# An antibody Fv against a TusA-related sulfurtransferase

The surface this antibody covers on the TusA-related sulfurtransferase of Clostridium gasigenes takes in the N-terminal strand, the loop after it, one face of a helix and a neighbouring pair of acidic loops. All structures and changes in binding described here are computed, not measured.

Target: MILIDGRGLSCPQPVVLTKKGLVEDKKGIDILVDCNTAKQNIIRYCEGVGYKVTIESKDEDILLKIRK

Starting antibody: VH: QVQLVQSGAEVKKPGASVKVSCKASGYTFTSLSISWVRQAPGQGIEWMGWIQPFGGITNYAQKVQGRVTMTTDRSTSTAYMDLRSLRSDDTAVYYCARHDYRKSESGSGSYGMGVWGQGTTVTVSS VL: DVVMTQSPLSLPVTLGQPASISCRSSQSLVDDMGNTRLNWFQQRPGQSPRRLIYKASNRDSGVPDRFSGSGSGTDFTLKISRVEAEDVGFYYCMQTLQTPYTFGGGTKVEIK

Here is the predicted structure of the unmutated complex.
Amino acid sequence: MILIDGRGLSCPQPVVLTKKGLVEDKKGIDILVDCNTAKQNIIRYCEGVGYKVTIESKDEDILLKIRK
Amino acid sequence: QVQLVQSGAEVKKPGASVKVSCKASGYTFTSLSISWVRQAPGQGIEWMGWIQPFGGITNYAQKVQGRVTMTTDRSTSTAYMDLRSLRSDDTAVYYCARHDYRKSESGSGSYGMGVWGQGTTVTVSS
Amino acid sequence: DVVMTQSPLSLPVTLGQPASISCRSSQSLVDDMGNTRLNWFQQRPGQSPRRLIYKASNRDSGVPDRFSGSGSGTDFTLKISRVEAEDVGFYYCMQTLQTPYTFGGGTKVEIK
Repeated sequence: MILIDGRGLSCPQPVVLTKKGLVEDKKGIDILVDCNTAKQNIIRYCEGVGYKVTIESKDEDILLKIRK
Repeated sequence: QVQLVQSGAEVKKPGASVKVSCKASGYTFTSLSISWVRQAPGQGIEWMGWIQPFGGITNYAQKVQGRVTMTTDRSTSTAYMDLRSLRSDDTAVYYCARHDYRKSESGSGSYGMGVWGQGTTVTVSS
Repeated sequence: DVVMTQSPLSLPVTLGQPASISCRSSQSLVDDMGNTRLNWFQQRPGQSPRRLIYKASNRDSGVPDRFSGSGSGTDFTLKISRVEAEDVGFYYCMQTLQTPYTFGGGTKVEIK
């Protein structure tokens, strides 16, 4: 799966990167975020277009694993 | 092993431009953002900006906004920092540094800049 | 911008003795997830910076346990419990709460 660094980005850039990543790999992507707003926005977008999002938190960051 | 290897030292005159390269190896280049920082002789470290290679998204420090362009080339796994309209106070060692992420345990999570290039000395003098 | 202030600027220390470096930020470095976005770096003479501490108190991999970080909010400390000759160099704190990422002015550690 493609891993994308979405940390340090202001709205709406994390969602824009998510959309671009899903164009490149329709089966899914992994994306890193560093704030709750980015997390919630990505989840809302992905579930709205038919993806499931698994959240994995480790130490400093949130990994969103996005799968069909 | 993860490495960032930078281009060699440069000597420039005021008003010129410099483009420093940073070739990455040992990881998937497009996955993690790269920051550029500089350190003037005998002084501290100044962050210049970063680029997210997958999307090409940049964020530049205000002090260099308008004079800096950061780009990447996926095919060569290389990041570039182009600084224009050079002044004598741009004399510094320029570093690229990768923002870190570790998926495995016991390990460290990372809030950026865990892997550094060797530095590129840029001297601006008449 | 978040201003990072380090003290002292120069820290002469006797081998085997402790060293303590202070860093203060102009605003809290705690993010909306409760993480403290403060890092410590070491720069030995002629070398690139090396990260020692992340999240204010966590040692990076391979960093000797004589290095420790503490503090929260706006006040942070890096301690070296017993200074060794290889610890000579500059030490910097850095915040990654928001761009521009900013560094403290640095502290030179040297053996007296």

Antibody residues carry the prefix HC (heavy chain) or LC (light chain), and unprefixed residues belong to the target. Numbering is sequential along each chain. Each variant is compared with its parent, the best design up to that point.

## 1. HC Ser108 and LC Tyr54

The thing to know about histidine in place of both HC Ser108 and LC Tyr54 is that it leaves predicted binding about the same. The CDR-H3 serine only grazes Asp59, and the framework tyrosine grazes Asp59 and Glu60. Neither histidine finds a steady partner, so little seems lost or gained. The starting design remains the parent.

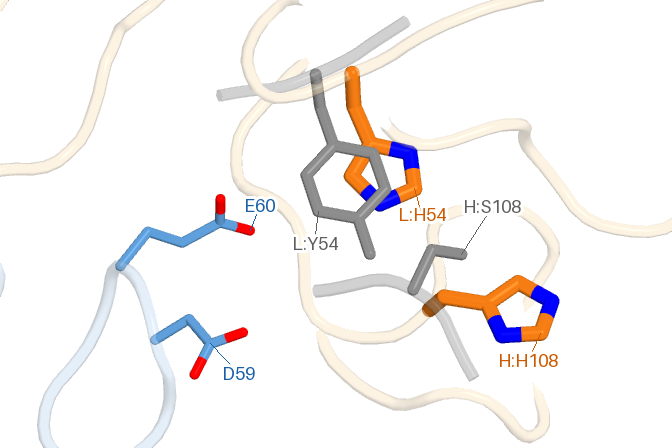
Histidines (orange) replace HC Ser108 and LC Tyr54 (gray), shown with target Asp59 and Glu60 (blue). These views use one predicted model apiece and draw its polar contacts as dashes; only those that persist from model to model count as bonds in the text.

## 2. HC Ser33 and LC Met33

With threonine in place of HC Ser33 and leucine in place of LC Met33, the target is predicted to be engaged better. The CDR-H1 threonine keeps the backbone hydrogen bond to Asp5. The CDR-L1 leucine lies against Cys35 and Ile62, as methionine did, and adds Asp34, while HC Arg102 now meets Asp59. Branched, less flexible side chains may fit more snugly, though neither mutation can be credited alone. Both are carried forward.

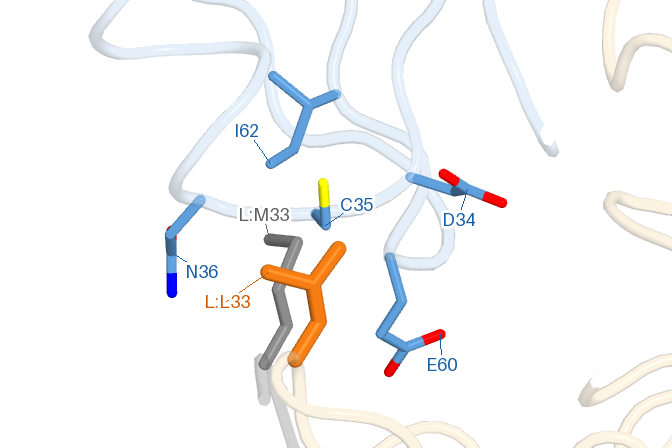
Leucine replaces LC Met33, shown with Asp34, Cys35, Asn36, Glu60 and Ile62.

## 3. HC Gly55 and HC Gly107

What alanine in place of HC Gly55 and glutamate in place of HC Gly107 do to predicted binding is improve it. CDR-H2 position 55 still only brushes Leu17 and Lys20, and CDR-H3 position 107 still has no steady partner. HC Tyr111 gains contact with Arg7. Replacing glycines may stiffen the loops, but the contacts offer little explanation. This variant becomes the parent.

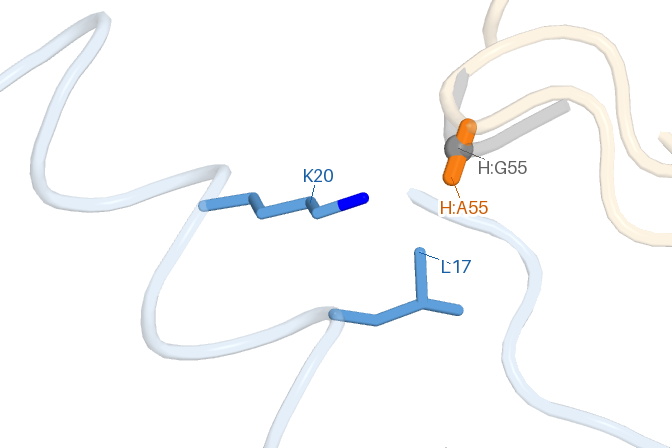
Alanine replaces HC Gly55, shown with Leu17 and Lys20.

## 4. HC Thr33 and HC Arg102

Asparagine in place of HC Thr33, with tyrosine in place of HC Arg102, compromises predicted affinity. In the current parent, threonine hydrogen-bonds to Asp5 through both backbone and side chain, and asparagine keeps only the backbone bond. In CDR-H3, tyrosine rests against Lys58 but gives up arginine's salt bridge to Asp59. Either change could contribute, and neither is kept.

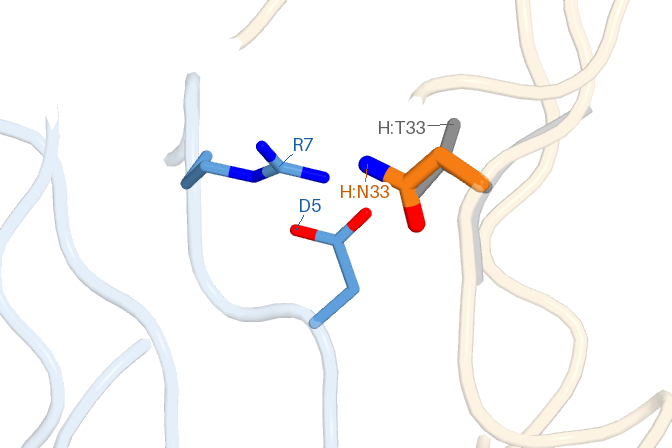
Asparagine replaces HC Thr33, shown with Asp5 and Arg7.

## 5. HC Phe54 and LC Arg37

Per the model, threonine in place of HC Phe54 and tyrosine in place of LC Arg37 greatly impair recognition. The parent's CDR-H2 phenylalanine covers Ile4 and the helix residues Lys20, Gly21 and Glu24, while its CDR-L1 arginine forms a salt bridge and a hydrogen bond with Glu60. The variant cannot be placed reliably on the target, so its contacts are unknown. Removing a broad ring and a positive charge may loosen both sides of the interface. The parent stays.

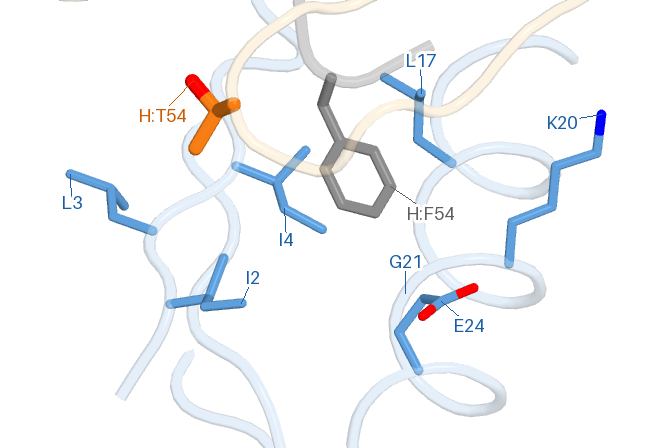
Threonine replaces HC Phe54, shown with Ile2, Leu3, Ile4, Leu17, Lys20, Gly21 and Glu24.

## 6. HC Tyr101 and HC Tyr111

The thing to know about aspartate in place of HC Tyr101 and glutamate in place of HC Tyr111 is that they sharply weaken the modelled interaction. These CDR-H3 rings lie against Leu3 and Leu32, and against Arg7, respectively. Aspartate hardly reaches Leu3, glutamate has no stable contact, and HC Arg102 loses its salt bridge. Carboxylates are poor covers for leucines and may be repelled by the acidic loop nearby. Both are discarded.

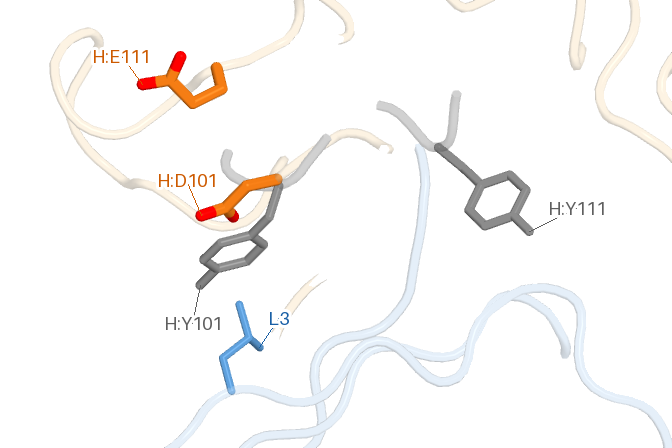
Aspartate and glutamate replace HC Tyr101 and HC Tyr111, shown with Leu3, the old binder overlaid on the new pose.

## 7. HC Phe54 and HC His99

With leucine in place of HC Phe54 and proline in place of HC His99, modelled engagement is worse than the parent's. Leucine keeps much of the ring's footprint, trading Gly21 for Leu17. Proline, like histidine, only skims Asp5 and Arg7 from CDR-H3. However, HC Thr33 loses its hydrogen bonds to Asp5 and HC Ser31 loses its packing against Leu3, suggesting that CDR-H1 is disturbed. The parent is retained.

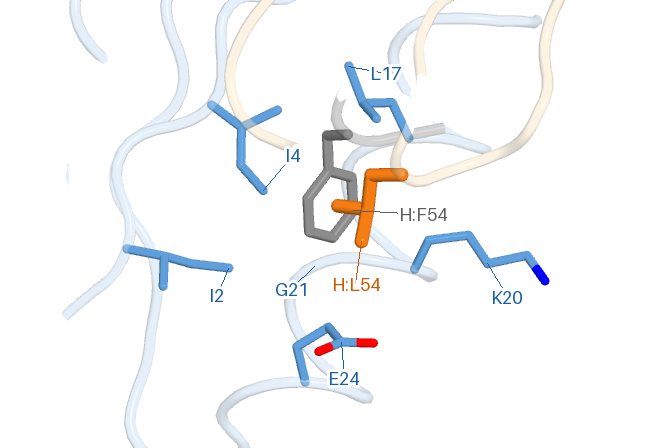
Leucine replaces HC Phe54, shown with Ile2, Ile4, Leu17, Lys20, Gly21 and Glu24.

## 8. HC Thr33 and HC His99

What serine in place of both HC Thr33 and HC His99 does to computed binding is reduce it. HC Ser33 preserves the hydrogen bonds to Asp5, and HC Ser99 adds bonds to Asp5 and Arg7, so the contacts do not explain the decline. Threonine's methyl or histidine's ring may help support the loops. Neither serine is kept.

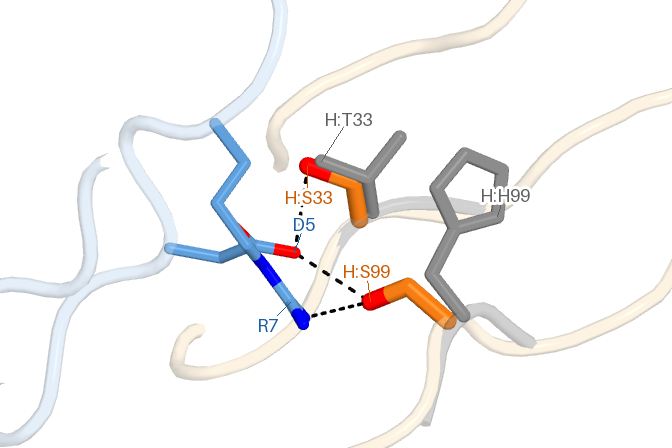
Serines replace HC Thr33 and HC His99, shown with Asp5 and Arg7.

## 9. HC Thr33 and LC Lys55

Isoleucine in place of HC Thr33, with asparagine in place of LC Lys55, spares predicted affinity without raising it. Isoleucine keeps the backbone bond to Asp5 and substitutes packing for the hydroxyl's bond. The CDR-L2 asparagine stays against Glu60 and adds a backbone hydrogen bond, while HC Arg102 loses its salt bridge. Gains and losses may cancel, or a β-branched shape may matter more than a hydroxyl at HC position 33. The parent is unchanged.

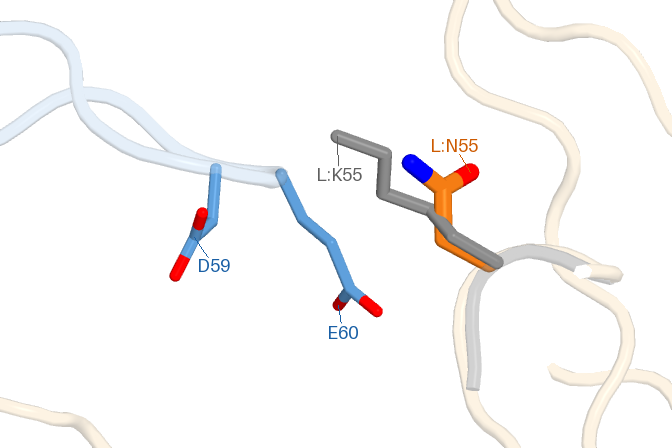
Asparagine replaces LC Lys55, shown with Asp59 and Glu60.

## 10. HC Ser110 and LC Tyr54

Per the model, leucine in place of HC Ser110 and phenylalanine in place of LC Tyr54 impair recognition. The CDR-H3 serine lightly touches Arg7 and Asp61, and the tyrosine Asp59 and Glu60. Neither replacement holds a contact. Nonpolar groups may suit this charged rim poorly, although such faint contacts are thin evidence. Both are dropped.

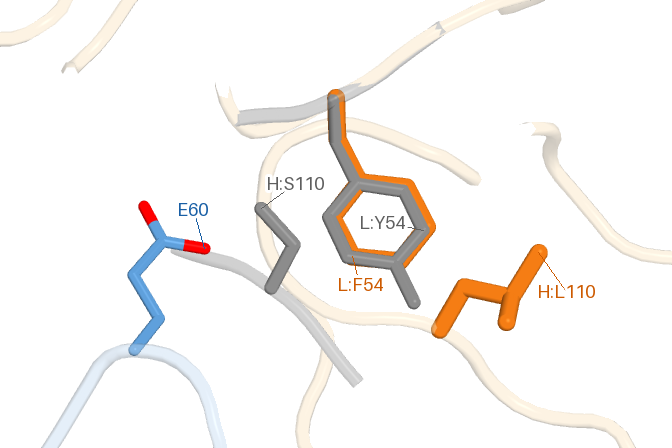
Leucine and phenylalanine replace HC Ser110 and LC Tyr54, shown with Glu60, the old binder overlaid on the new pose.

## 11. HC Phe54 and HC Tyr111

The thing to know about arginine in place of HC Phe54 and glycine in place of HC Tyr111 is that they weaken the predicted interaction. Arginine keeps Ile4 and forms a salt bridge with Glu24, but no longer covers Lys20 or Gly21. Glycine leaves only a trace of the Arg7 contact. The new charge pair apparently cannot repay the loss of both rings, and the parent stands.

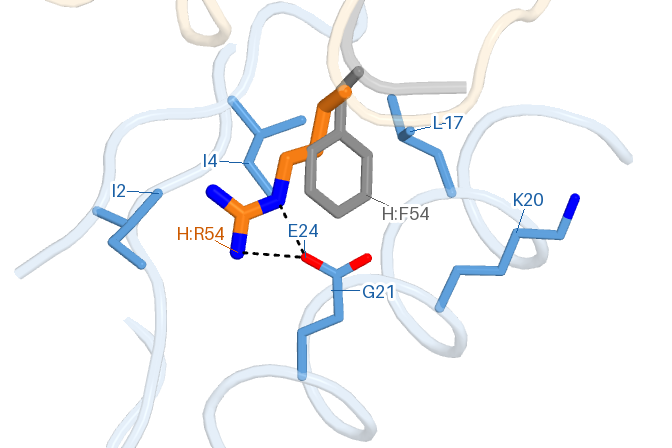
Arginine replaces HC Phe54, shown with Ile2, Ile4, Leu17, Lys20, Gly21 and Glu24.

## 12. HC Leu32 and LC Arg37

With phenylalanine in place of HC Leu32 and methionine in place of LC Arg37, the target is predicted to be held less well. The larger CDR-H1 residue reaches Leu3 as well as Asp5, but neighbouring HC Thr33 loses its side-chain bond. Uncharged methionine retains none of arginine's hold on Glu60. These losses seem to outweigh a new salt bridge between LC Lys55 and Asp61. Neither mutation is kept.

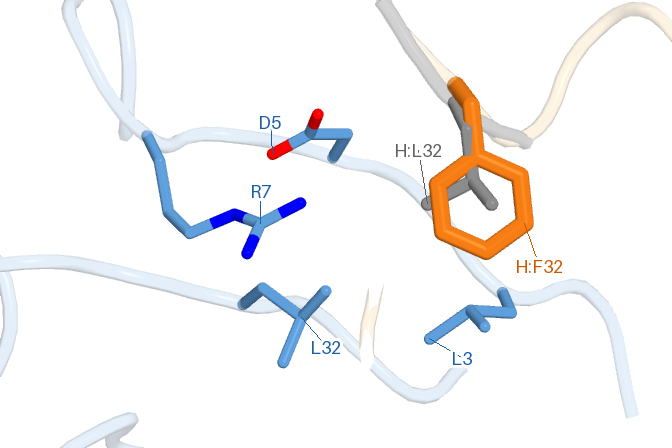
Phenylalanine replaces HC Leu32, shown with target Leu3, Asp5, Arg7 and Leu32.

## 13. HC Tyr101 and LC Tyr54

What glutamine in place of HC Tyr101 and leucine in place of LC Tyr54 do to predicted binding is reduce it greatly. Glutamine leaves Leu3 and Leu32 and just grazes Arg7, while leucine finds no steady partner. HC Arg102 shifts from Asp59 to Leu32 and Glu56, and CDR-L1 loses contacts with Cys35 and Glu60. As in variant 6, a polar residue replaces the ring over the leucines, suggesting that this patch needs hydrophobic cover. The parent stays.

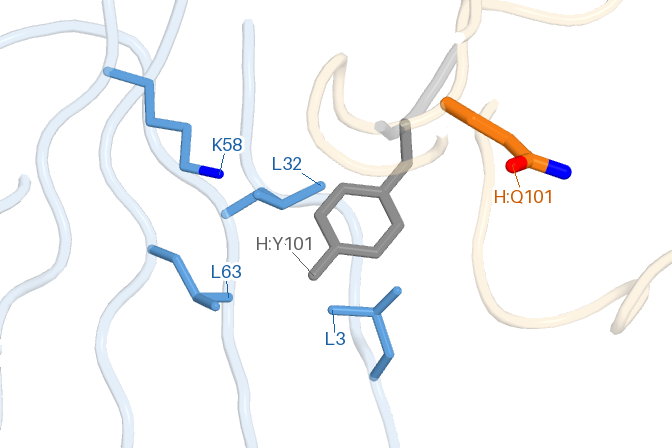
Glutamine replaces HC Tyr101, shown with Leu3, Leu32, Lys58 and Leu63.

## 14. HC Ser31 and HC Tyr111

Threonine in place of HC Ser31, with serine in place of HC Tyr111, leaves expected affinity essentially intact. In CDR-H1, threonine keeps the Leu3 packing and the main-chain bond with Asp5 but loses the hydrogen bond to Leu3. Serine exchanges contact with Arg7 for hydrogen bonds to Glu60, and LC Lys55 pairs with Asp59. The ring at HC position 111 thus appears dispensable when other contacts compensate. The parent is retained.

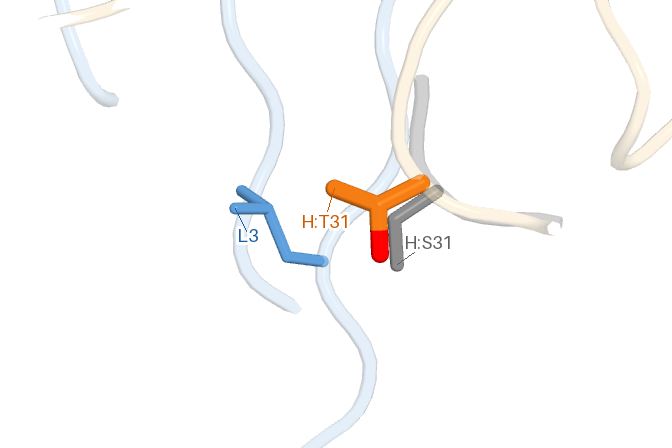
Threonine replaces HC Ser31, shown with Leu3.

## 15. HC Leu32 and HC His99

Per the model, asparagine in place of both HC Leu32 and HC His99 severely impairs recognition. Leucine's packing against Asp5 fades to a light touch, position 99 remains marginal, and HC Tyr111 loses Arg7. These modest changes hardly account for so large a fall, so the original residues may help shape their loops. Both mutations are discarded.

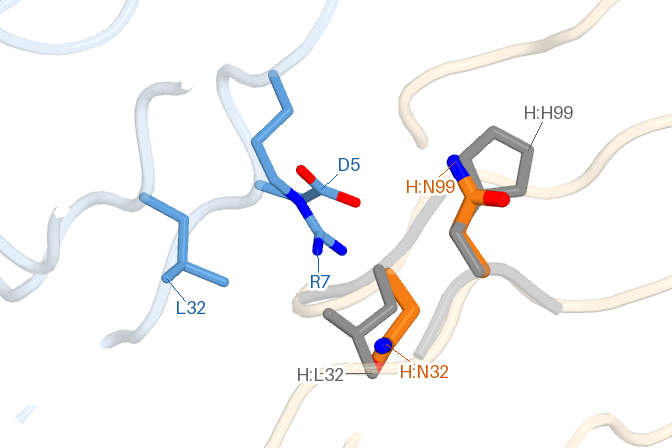
Asparagines replace HC Leu32 and HC His99, shown with target Asp5, Arg7 and Leu32.

## 16. HC Phe54 and LC Leu33

The thing to know about methionine in place of HC Phe54 and histidine in place of LC Leu33 is that they greatly weaken the computed interaction. Methionine touches Ile4, Leu17 and Glu24 but leaves Lys20 and Gly21. Histidine keeps Ile62 and hydrogen-bonds to the Asp34 backbone, yet loses Cys35, as does LC Asp32. Despite new contacts elsewhere, both nonpolar patches seem less well fitted. The parent stands.

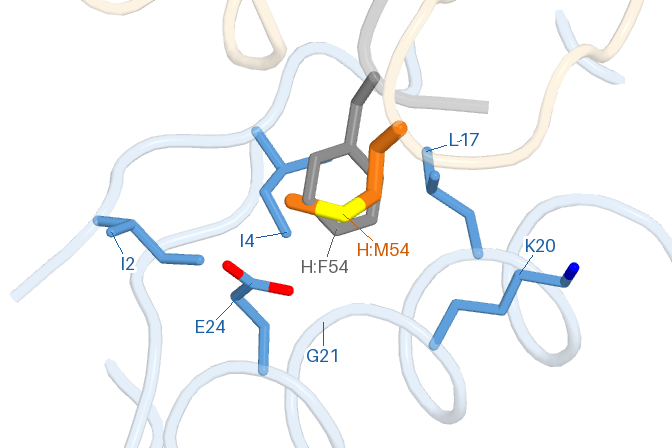
Methionine replaces HC Phe54, shown with Ile2, Ile4, Leu17, Lys20, Gly21 and Glu24.

## 17. HC Arg102 and HC Met113

With lysine in place of HC Arg102 and asparagine in place of HC Met113, predicted engagement is better than the parent's. Lysine stays against Asp59, moves the salt bridge to Glu60 and adds a backbone hydrogen bond to Lys58. CDR-H3 position 113 has no steady target contact either way. HC Asp100 gains a salt bridge with Arg7, though it also nears like-charged Glu60, and HC Tyr111 leaves Arg7. The loop's charges may be better paired overall, an effect either mutation could contribute to. Both are kept.

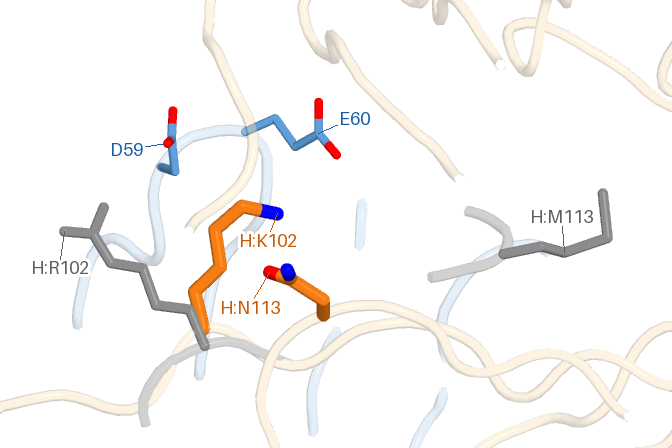
Lysine and asparagine replace HC Arg102 and HC Met113, shown with Asp59 and Glu60.

## The resulting antibody

Variant 17 is the best design overall and is predicted to bind far better than the starting antibody, with a confidently modelled interface. It carries HC Thr33, HC Ala55, HC Lys102, HC Glu107, HC Asn113 and LC Leu33.

Final antibody: VH: QVQLVQSGAEVKKPGASVKVSCKASGYTFTSLTISWVRQAPGQGIEWMGWIQPFAGITNYAQKVQGRVTMTTDRSTSTAYMDLRSLRSDDTAVYYCARHDYKKSESESGSYGNGVWGQGTTVTVSS VL: DVVMTQSPLSLPVTLGQPASISCRSSQSLVDDLGNTRLNWFQQRPGQSPRRLIYKASNRDSGVPDRFSGSGSGTDFTLKISRVEAEDVGFYYCMQTLQTPYTFGGGTKVEIK

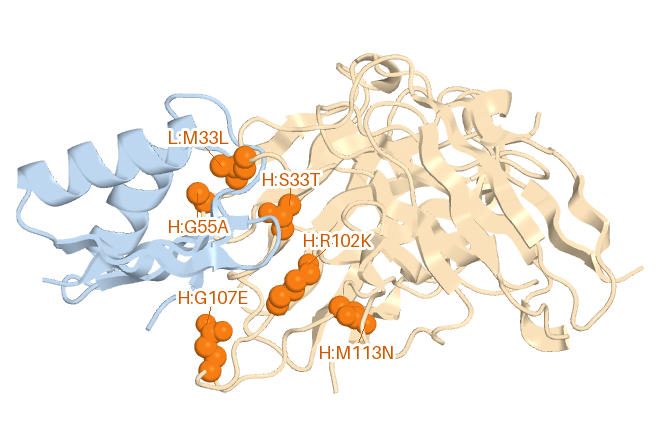
The final complex, with the target pale blue, the antibody pale orange and side chains that differ from the start as orange spheres.

## What this target asks of a binder

Because mutations come in pairs, preferences at single positions are inferences. The predictions favor aromatic cover in two places: HC Phe54 over Ile4 and the helix, and HC Tyr101 over Leu3 and Leu32. LC Leu33 supplies nonpolar packing against Cys35 and Ile62. Along the N-terminal strand, HC Ser31, HC Thr33 and HC Gln52 provide hydrogen bonds, with a β-branched residue favored at HC position 33.

They also favor complementary charge. HC Lys102, LC Arg37 and LC Lys55 face the acidic run from Asp59 to Glu60 and Asp61, while HC Asp100 pairs with Arg7, HC Glu107 with Lys58 and HC Arg74 with Glu24.

The changes to avoid, on these predictions, are replacing either aromatic anchor, removing the positive charge at HC position 102 or LC position 37, and disturbing HC Leu32 or HC His99, whose modest contacts may understate their role. A new hydrogen bond or salt bridge is no assurance of better predicted binding when it comes at the expense of packing.